# Reading a nanobody interface on a HAD-family hydrolase

Target, a HAD superfamily hydrolase (TIGR01509 family) from Paenochrobactrum, possibly one domain of it: MMHKPELVIFDCDGVLIDSEILSSRTLSEALRRANVDLSPMDVHLHFTGKSERDIRRICEDEYGLTDTDAVFSSWHETLYEAFAVDLMPMDGMPDLVRSLQVKKSVASNSRNERLLLSLGRTVLWESLAPHVYGADSVKNPKPAPDLLLHCAAQHKVKPEASIMIDDSPHGISAAVAAGMMPVGFIDLNDPRPNREIILRKAGAAHIAKGAEELREILRILGCRFDEAEHLHG
Starting binder, a nanobody: EVQLVESGGGLVQPGGSLRLSCAASGRTFSISVMGWFRQAPGQEREFVALITSSGSFTDYSDSAKGRFTISRDNAKNTVYLQMNSLKPEDTGVYFCAASAENSTEGLYWGQGTQVTVSS

The two are predicted to dock like this:
Amino acid sequence: MMHKPELVIFDCDGVLIDSEILSSRTLSEALRRANVDLSPMDVHLHFTGKSERDIRRICEDEYGLTDTDAVFSSWHETLYEAFAVDLMPMDGMPDLVRSLQVKKSVASNSRNERLLLSLGRTVLWESLAPHVYGADSVKNPKPAPDLLLHCAAQHKVKPEASIMIDDSPHGISAAVAAGMMPVGFIDLNDPRPNREIILRKAGAAHIAKGAEELREILRILGCRFDEAEHLHG
Amino acid sequence: EVQLVESGGGLVQPGGSLRLSCAASGRTFSISVMGWFRQAPGQEREFVALITSSGSFTDYSDSAKGRFTISRDNAKNTVYLQMNSLKPEDTGVYFCAASAENSTEGLYWGQGTQVTVSS
Repeated sequence: MMHKPELVIFDCDGVLIDSEILSSRTLSEALRRANVDLSPMDVHLHFTGKSERDIRRICEDEYGLTDTDAVFSSWHETLYEAFAVDLMPMDGMPDLVRSLQVKKSVASNSRNERLLLSLGRTVLWESLAPHVYGADSVKNPKPAPDLLLHCAAQHKVKPEASIMIDDSPHGISAAVAAGMMPVGFIDLNDPRPNREIILRKAGAAHIAKGAEELREILRILGCRFDEAEHLHG
Repeated sequence: EVQLVESGGGLVQPGGSLRLSCAASGRTFSISVMGWFRQAPGQEREFVALITSSGSFTDYSDSAKGRFTISRDNAKNTVYLQMNSLKPEDTGVYFCAASAENSTEGLYWGQGTQVTVSS
């Protein structure tokens, strides 16, 4: 039997929205005000992709942060201000998501609060709501399969008919554990090295460098897209 | 578990005002961000306004800026949308949304309240 995809699940940060630089810069600023001297690049290298719980623990255990709740509350305020002013969708993703003719969902290790304040303000929300799920929606976040299985269950789709798109090895590992098709996504502006090798080692079956390659990979996997040209009176 | 109930919708003339309310019940201590979305006839649901749990940060869509004000009363577990200078394009069903910890639903949504701006 031919396998036709029935669900595409997207990671949010670094796939749908260009948020990781804003996150890294604002966290660096908050940590520096608390005498933890980590540059935006240090933050991006060490913390991007980790849960806030893990980041807080590392800051306490390895960097001696002592007023963690106040520092992170202050960071959230500056982060959310940066989202309102500077957050952009990832290049090409609004058109891709809008034209994609399949059930869609979001599975993010971010909290639901952050998803509403970031993705929720973008044009992408119209195409993805209400199926937007953060780490708060499950007991075990990525790399456990729980979040992805939750997405599939909400759409009543089998994992074998689902595609997961993620720029993190955690999300790729979650897709493998869930029995879904793992597609690694690479933002060409990500300064971190070895992204393709990392994602393939985690089990990515395909790698998409930017939205144009992602569209082609999804088409090869059996997804359909609306034709862009349609004449109206 | 959290339930959201909107109220305050109705029929109003262009240039008029309405105040929407959304009351949260259940385990409201886990609620963080609340907000409003709307769905016009034949359209998908779109962002209108958001407010953080402390109220220290608010965000608005371009169409809402300068006309709508979101506010929150945590003692009543209620979020409000004050809508002024209403236009026919504001017509639609307005949904309350909230994020909550330990939720299998992802985000919580109310049933919606109808706003009709008609000349």

Residues are numbered sequentially along each chain as shown, so the nanobody numbers follow no antibody scheme. Nobody has measured binding here: the structures and the effects of mutations alike are computed by a structure prediction model.

The site on the target is mostly helical. Y80, E81 and A84 lie on one side, and E113, L116 and L117 form a central patch. R121, W125 and E126 continue from there, and a loop from A129 to S137 borders the site. In the starting design, CDR1 and CDR2 cover the central patch, with L50 on the two leucines and D59 paired with R121. CDR3 reaches N112, W125 and the loop, while framework residues F37 and W109 also pack on W125.

The parent is the best design so far, beginning with the starting one. Each design below mutates the parent, and replaces it only if predicted to bind better.

## CDR1 and CDR2 around E113

Take S32T together with T52Q. In the parent, S32 in CDR1 hydrogen-bonds to the target's E113 and packs against it, while T52 in CDR2 has only slight contact with the target's Y80 and L117. Is the S32T, T52Q variant worse at binding than the parent?

No, it's predicted to be far better, and it becomes the parent. T32 still packs on E113 but without the hydrogen bond, and Q52 lightly meets Y80 and E113. In CDR3, a backbone hydrogen bond to N112 now comes from A100 instead of G106. These modest shifts don't explain so large a gain, nor show which mutation matters more.

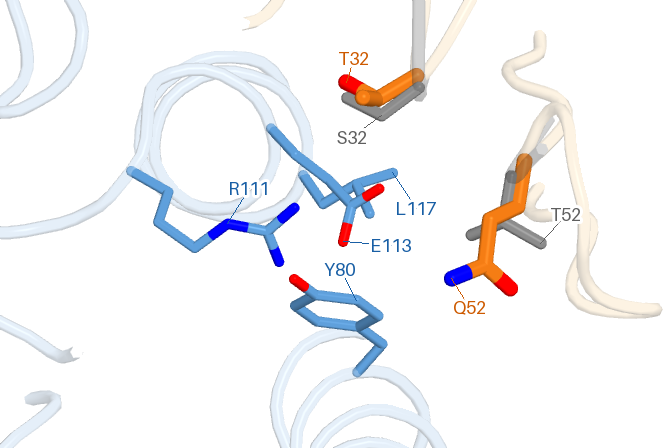
Close-up of S32T and T52Q with target residues Y80, R111, E113 and L117; the old side chains are gray, the new ones orange and the target's residues blue. Here and below, any dashes link polar atoms that lie close in one sampled model; a bond that most other predictions lack is treated as absent in the text.

Next come L50Y and D59H, both in CDR2. L50 packs on the target's L116 and L117, and D59 forms a salt bridge with the target's R121. Would this pair be a step backward for this binder?

Yes, predicted binding worsens greatly, and the parent stays. The model finds no placement it trusts, so no new contacts can be read. Histidine cannot supply the negative charge that D59 offers R121, which may contribute, but the two mutations are not separated here.

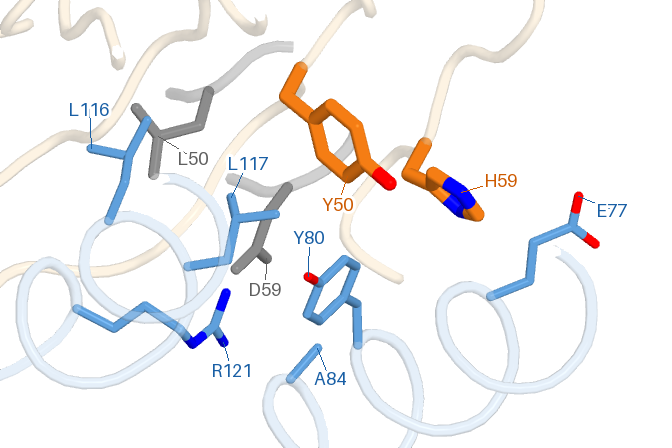
Close-up of L50Y and D59H with target residues E77, Y80, A84, L116, L117 and R121.

## The charged side of CDR3

E101 in CDR3 forms a salt bridge with the target's R111. Assume E101P were introduced. Is binding to the target predicted to drop?

Yes, it's predicted to drop sharply, so the parent is kept. The binder has no reliable docked position. Proline carries no charge to pair with R111 and is also rigid; either could be the cause.

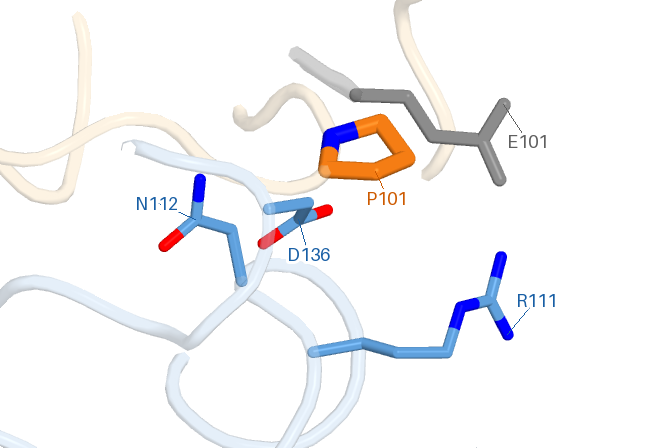
Close-up of E101P, the variant laid onto the earlier design's pose, with target residues R111, N112 and D136.

## The leucine patch, L116 and L117

Return to L50, which sits on the target's L116 and L117, and change it alone, to glutamine. Is the L50Q variant worse at binding than the parent?

Yes, far worse by prediction, and the parent carries on unchanged. Confidence in the docked arrangement is lost, this time with D59 intact. The likely reason is polarity: glutamine's amide is a poor match for two leucines.

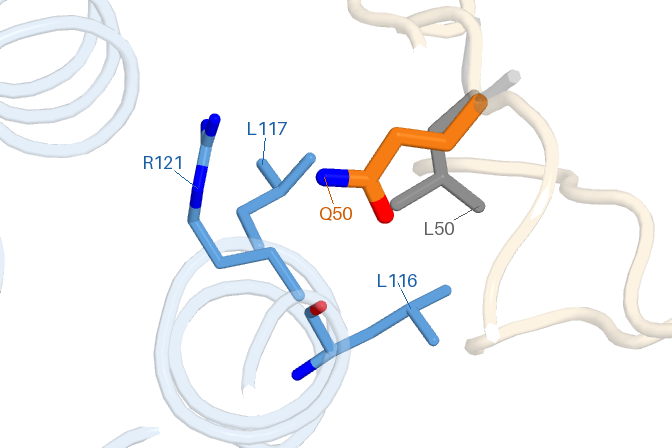
Close-up of L50Q with target residues L116, L117 and R121.

V33 in CDR1 shares that patch, packing on the target's E113, L116 and L117. Would V33N be a step backward for this binder?

Yes, the model expects much weaker binding, and the parent remains. Again no dependable pose emerges. Asparagine brings a polar group to a spot lined largely by leucine, which probably costs more than any contact with E113 could repay.

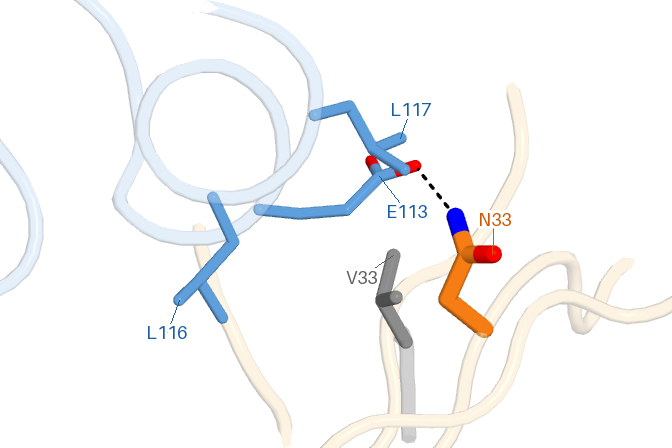
Close-up of V33N with target residues E113, L116 and L117.

## CDR3 near H150, CDR2 near Y80

T104 in CDR3 reaches the target's H150 through a hydrogen bond from its backbone, not its side chain. Assume T104P were introduced. Is binding to the target predicted to drop?

No, it's predicted to rise by a large margin, and this design becomes the parent. P104 keeps the backbone hydrogen bond to H150, while E101 now lies near the target's D136, a like charge. Since the main contact is unchanged, the gain may come from proline stiffening the loop, though the contacts cannot confirm it.

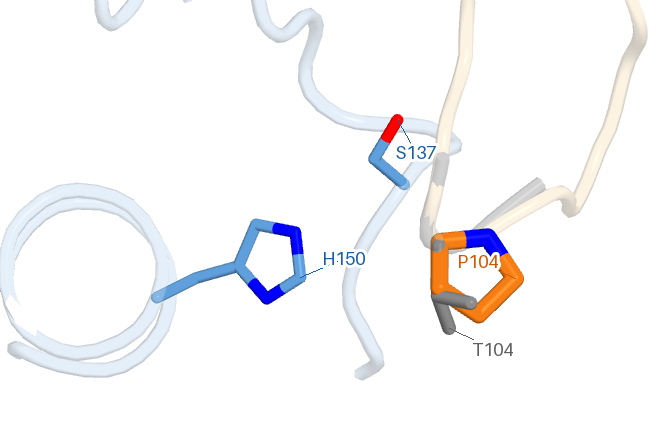
Close-up of T104P with target residues S137 and H150.

Now pair F57L in CDR2 with G106L in CDR3. F57 packs on the target's Y80, E81 and L117; G106 only grazes N112 and S137. Is the F57L, G106L variant worse at binding than the parent?

Yes, it's predicted to be far worse, and the parent holds its place. No trustworthy pose is left to inspect. Leucine lacks the aromatic ring that F57 lays near Y80, and at 106 it adds bulk where there was none; the result doesn't say which matters.

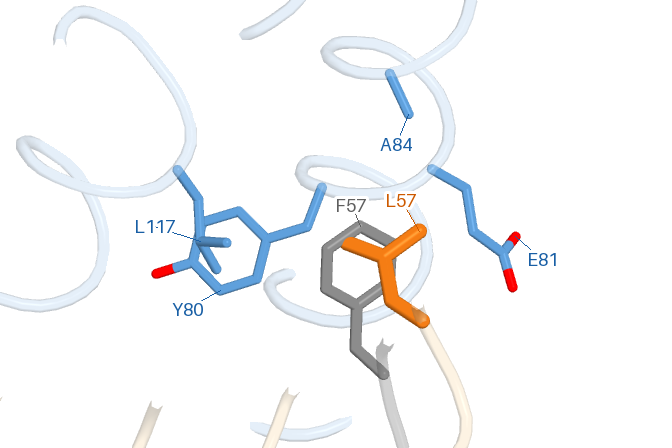
Close-up of F57L with target residues Y80, E81, A84 and L117.

Consider Q52T with P104S. Q52 now hydrogen-bonds to the target's E113 and packs on it, and P104 has its backbone hydrogen bond to H150. Would this pair be a step backward for this binder?

Yes, a large one by prediction, so the parent is retained. T52 merely brushes L117, having lost E113, whereas S104 preserves the backbone bond to H150. Threonine is shorter than glutamine, which fits the lost contact, but the loss of proline may matter too.

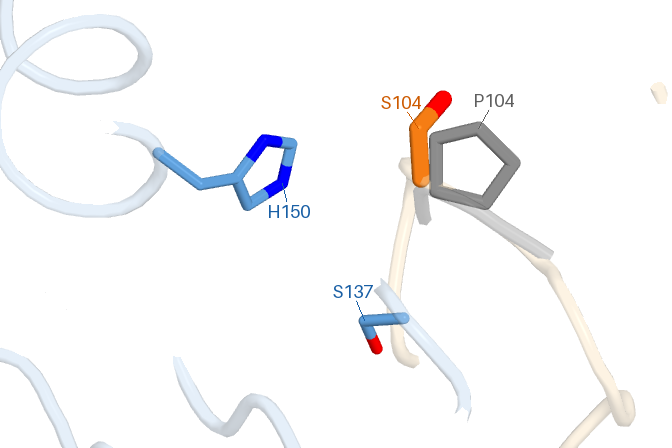
Close-up of P104S with target residues S137 and H150.

## Around W125 and the two leucines

A100W and L107D both fall in CDR3. A100 gives a backbone hydrogen bond to the target's N112, and L107 packs on L116, W125 and V132. Assume both were introduced. Is binding to the target predicted to drop?

Yes, it's predicted to drop severely, and the parent stands. The model cannot place the binder with confidence. Aspartate puts a negative charge among nonpolar neighbors, and tryptophan is far bulkier than alanine; the blame can't be divided.

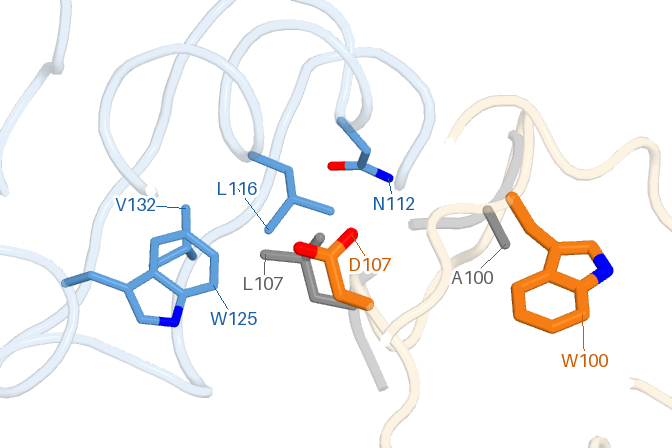
Close-up of L107D and A100W with target residues N112, L116, W125 and V132.

V33 comes up again, still against E113, L116 and L117, this time with a smaller nonpolar replacement. Is the V33A variant worse at binding than the parent?

No, it's predicted to be better, and it becomes the parent. A33 packs on the same three residues. Nearby, Q52 gives up its hydrogen bond to E113 and packs on Y80 and L117, F57 gains A84, and L107 loses L116. Alanine stays nonpolar while taking less room, which may let CDR2 resettle.

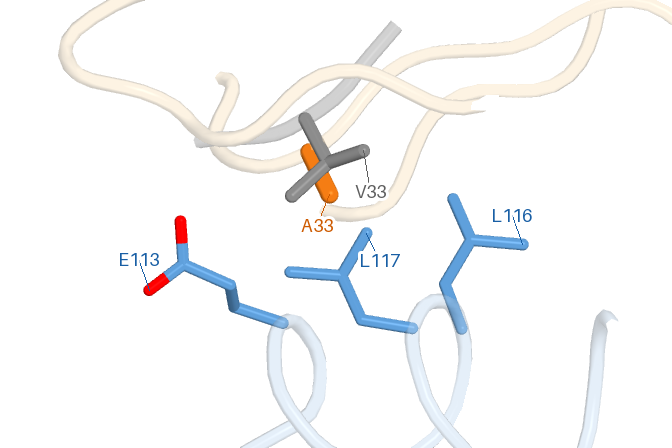
Close-up of V33A with target residues E113, L116 and L117.

F57T and L107Q arrive together. F57 packs on the target's Y80, E81 and A84, and L107 on W125 and V132. Would this pair be a step backward for this binder?

No, a step forward by prediction, and the pair joins the parent. T57 keeps Y80 and E81. Q107 still packs on W125 and V132, and its side chain adds a hydrogen bond to the backbone of N112. L50 also gains contact with R121 and S56 with E77, while E44 loses E126. Glutamine's ability to hydrogen-bond is a plausible help, but F57T may share the credit.

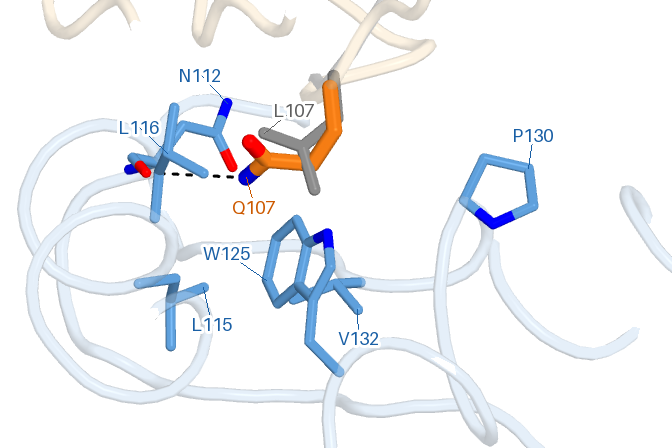
Close-up of L107Q with target residues N112, L115, L116, W125, P130 and V132.

## CDR3 beside D136 and the target's loop

E101 now has only marginal contact with the target's D136. Assume E101S were introduced. Is binding to the target predicted to drop?

Yes, it's predicted to drop a great deal, and the parent is unchanged. The binder takes up a different pose, in which S101 has no lasting contact with the target. So slight a contact in the parent doesn't explain so large a loss.

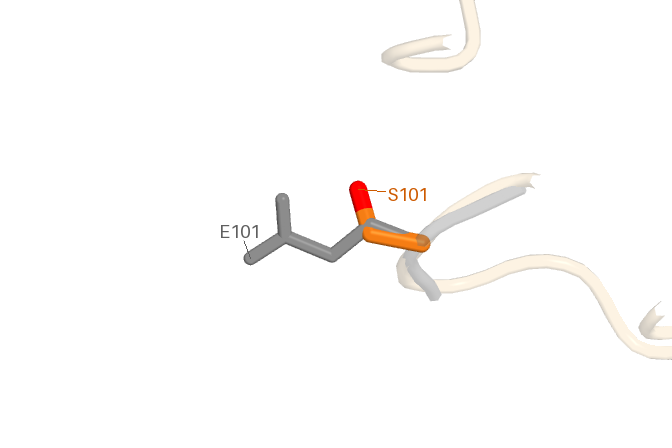
Close-up of E101S, the old binder laid onto the new pose, with no target residue close enough to be drawn.

S53R in CDR2 is combined with E105P in CDR3. S53 hydrogen-bonds to the target's E113 through both backbone and side chain, and E105 lightly touches P130, V132 and Y133. Is the S53R, E105P variant worse at binding than the parent?

Yes, much worse according to the model, so the parent stays. No credible pose remains. Arginine's charge should suit E113, so its size is a likelier problem than its charge, but rigid proline at 105 could equally be at fault.

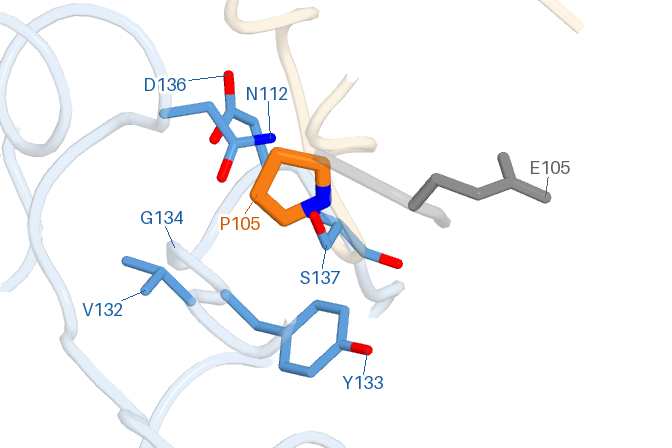
Close-up of E105P, the variant laid onto the earlier design's pose, with target residues N112, V132, Y133, G134, D136 and S137.

A98, at the base of CDR3, just reaches the target's L116. Would A98G be a step backward for this binder?

No, it's more like standing still: predicted binding is about the same, and the parent is kept. G98 meets L116 just as lightly, consistent with a side chain that contributes little.

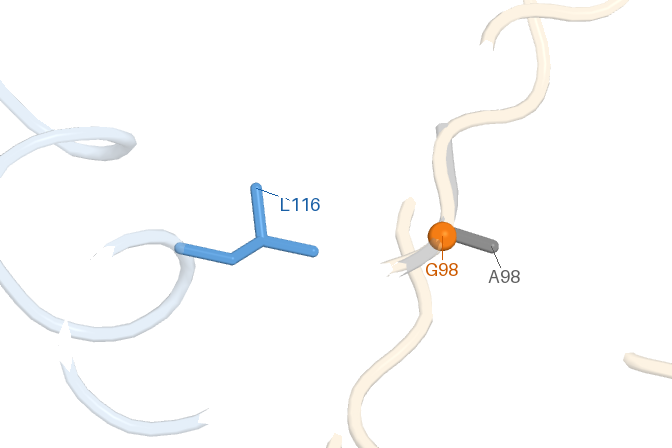
Close-up of A98G with target residue L116.

Finally, E101 beside D136 is given the opposite charge. Assume E101K were introduced. Is binding to the target predicted to drop?

No, it's predicted to stay about level, and the parent is not replaced. K101 touches D136 as slightly as E101 does. Opposite charges should suit each other better, yet contact this slight may be too weak to show it.

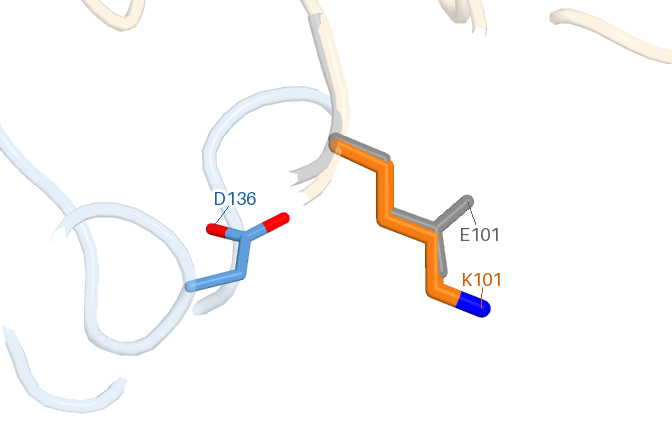
Close-up of E101K with target residue D136.

The best design overall is therefore the one that gained F57T and L107Q, on top of S32T, T52Q, T104P and V33A. It is predicted to bind far better than the starting design, in a confidently modelled pose.

Final binder: EVQLVESGGGLVQPGGSLRLSCAASGRTFSITAMGWFRQAPGQEREFVALIQSSGSTTDYSDSAKGRFTISRDNAKNTVYLQMNSLKPEDTGVYFCAASAENSPEGQYWGQGTQVTVSS

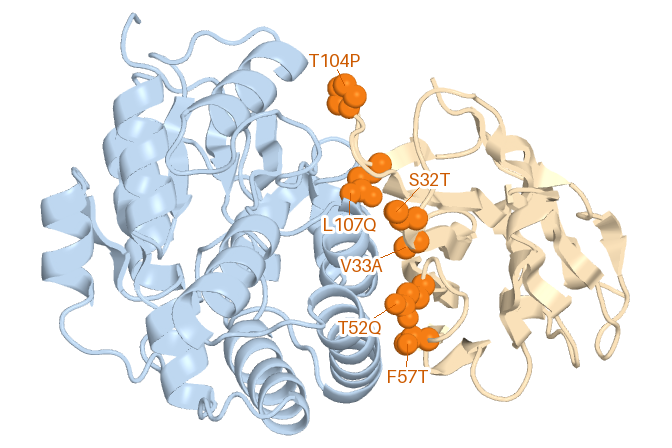
The whole final complex, with the target pale blue, the binder pale orange, and the side chains that differ from the start shown as orange spheres.

## What this target wants from a binder

The predictions favor a nonpolar center. L116 and L117 want leucine at 50 and a small nonpolar residue at 33, where alanine outdoes valine; glutamine at 50 and asparagine at 33 are best avoided.

Around that center, polar and charged partners matter. In the final model, D59 pairs with R121, E44 with R98 and R45 with E126, while S53 and S56 hydrogen-bond to E113 and E77. Keeping these is sensible, though none was tested alone. Threonine at 32, glutamine at 52 and threonine at 57 belong to favored pairs, so their separate worth is unknown.

W125 accepts F37, W109 and the glutamine at 107, which also reaches N112. Aspartate at 107 appears only in a failed pair, so it is a caution, not a rule.

CDR3 relies heavily on its backbone, with hydrogen bonds from A100 to N112, N102 to D136, S103 to S137 and P104 to H150. Its shape therefore probably matters: proline is favored at 104 but not at 101, and is suspect at 105. At 101, glutamate and lysine do equally well while serine and proline fail, so a long, charged side chain looks safest, for reasons the contacts leave open.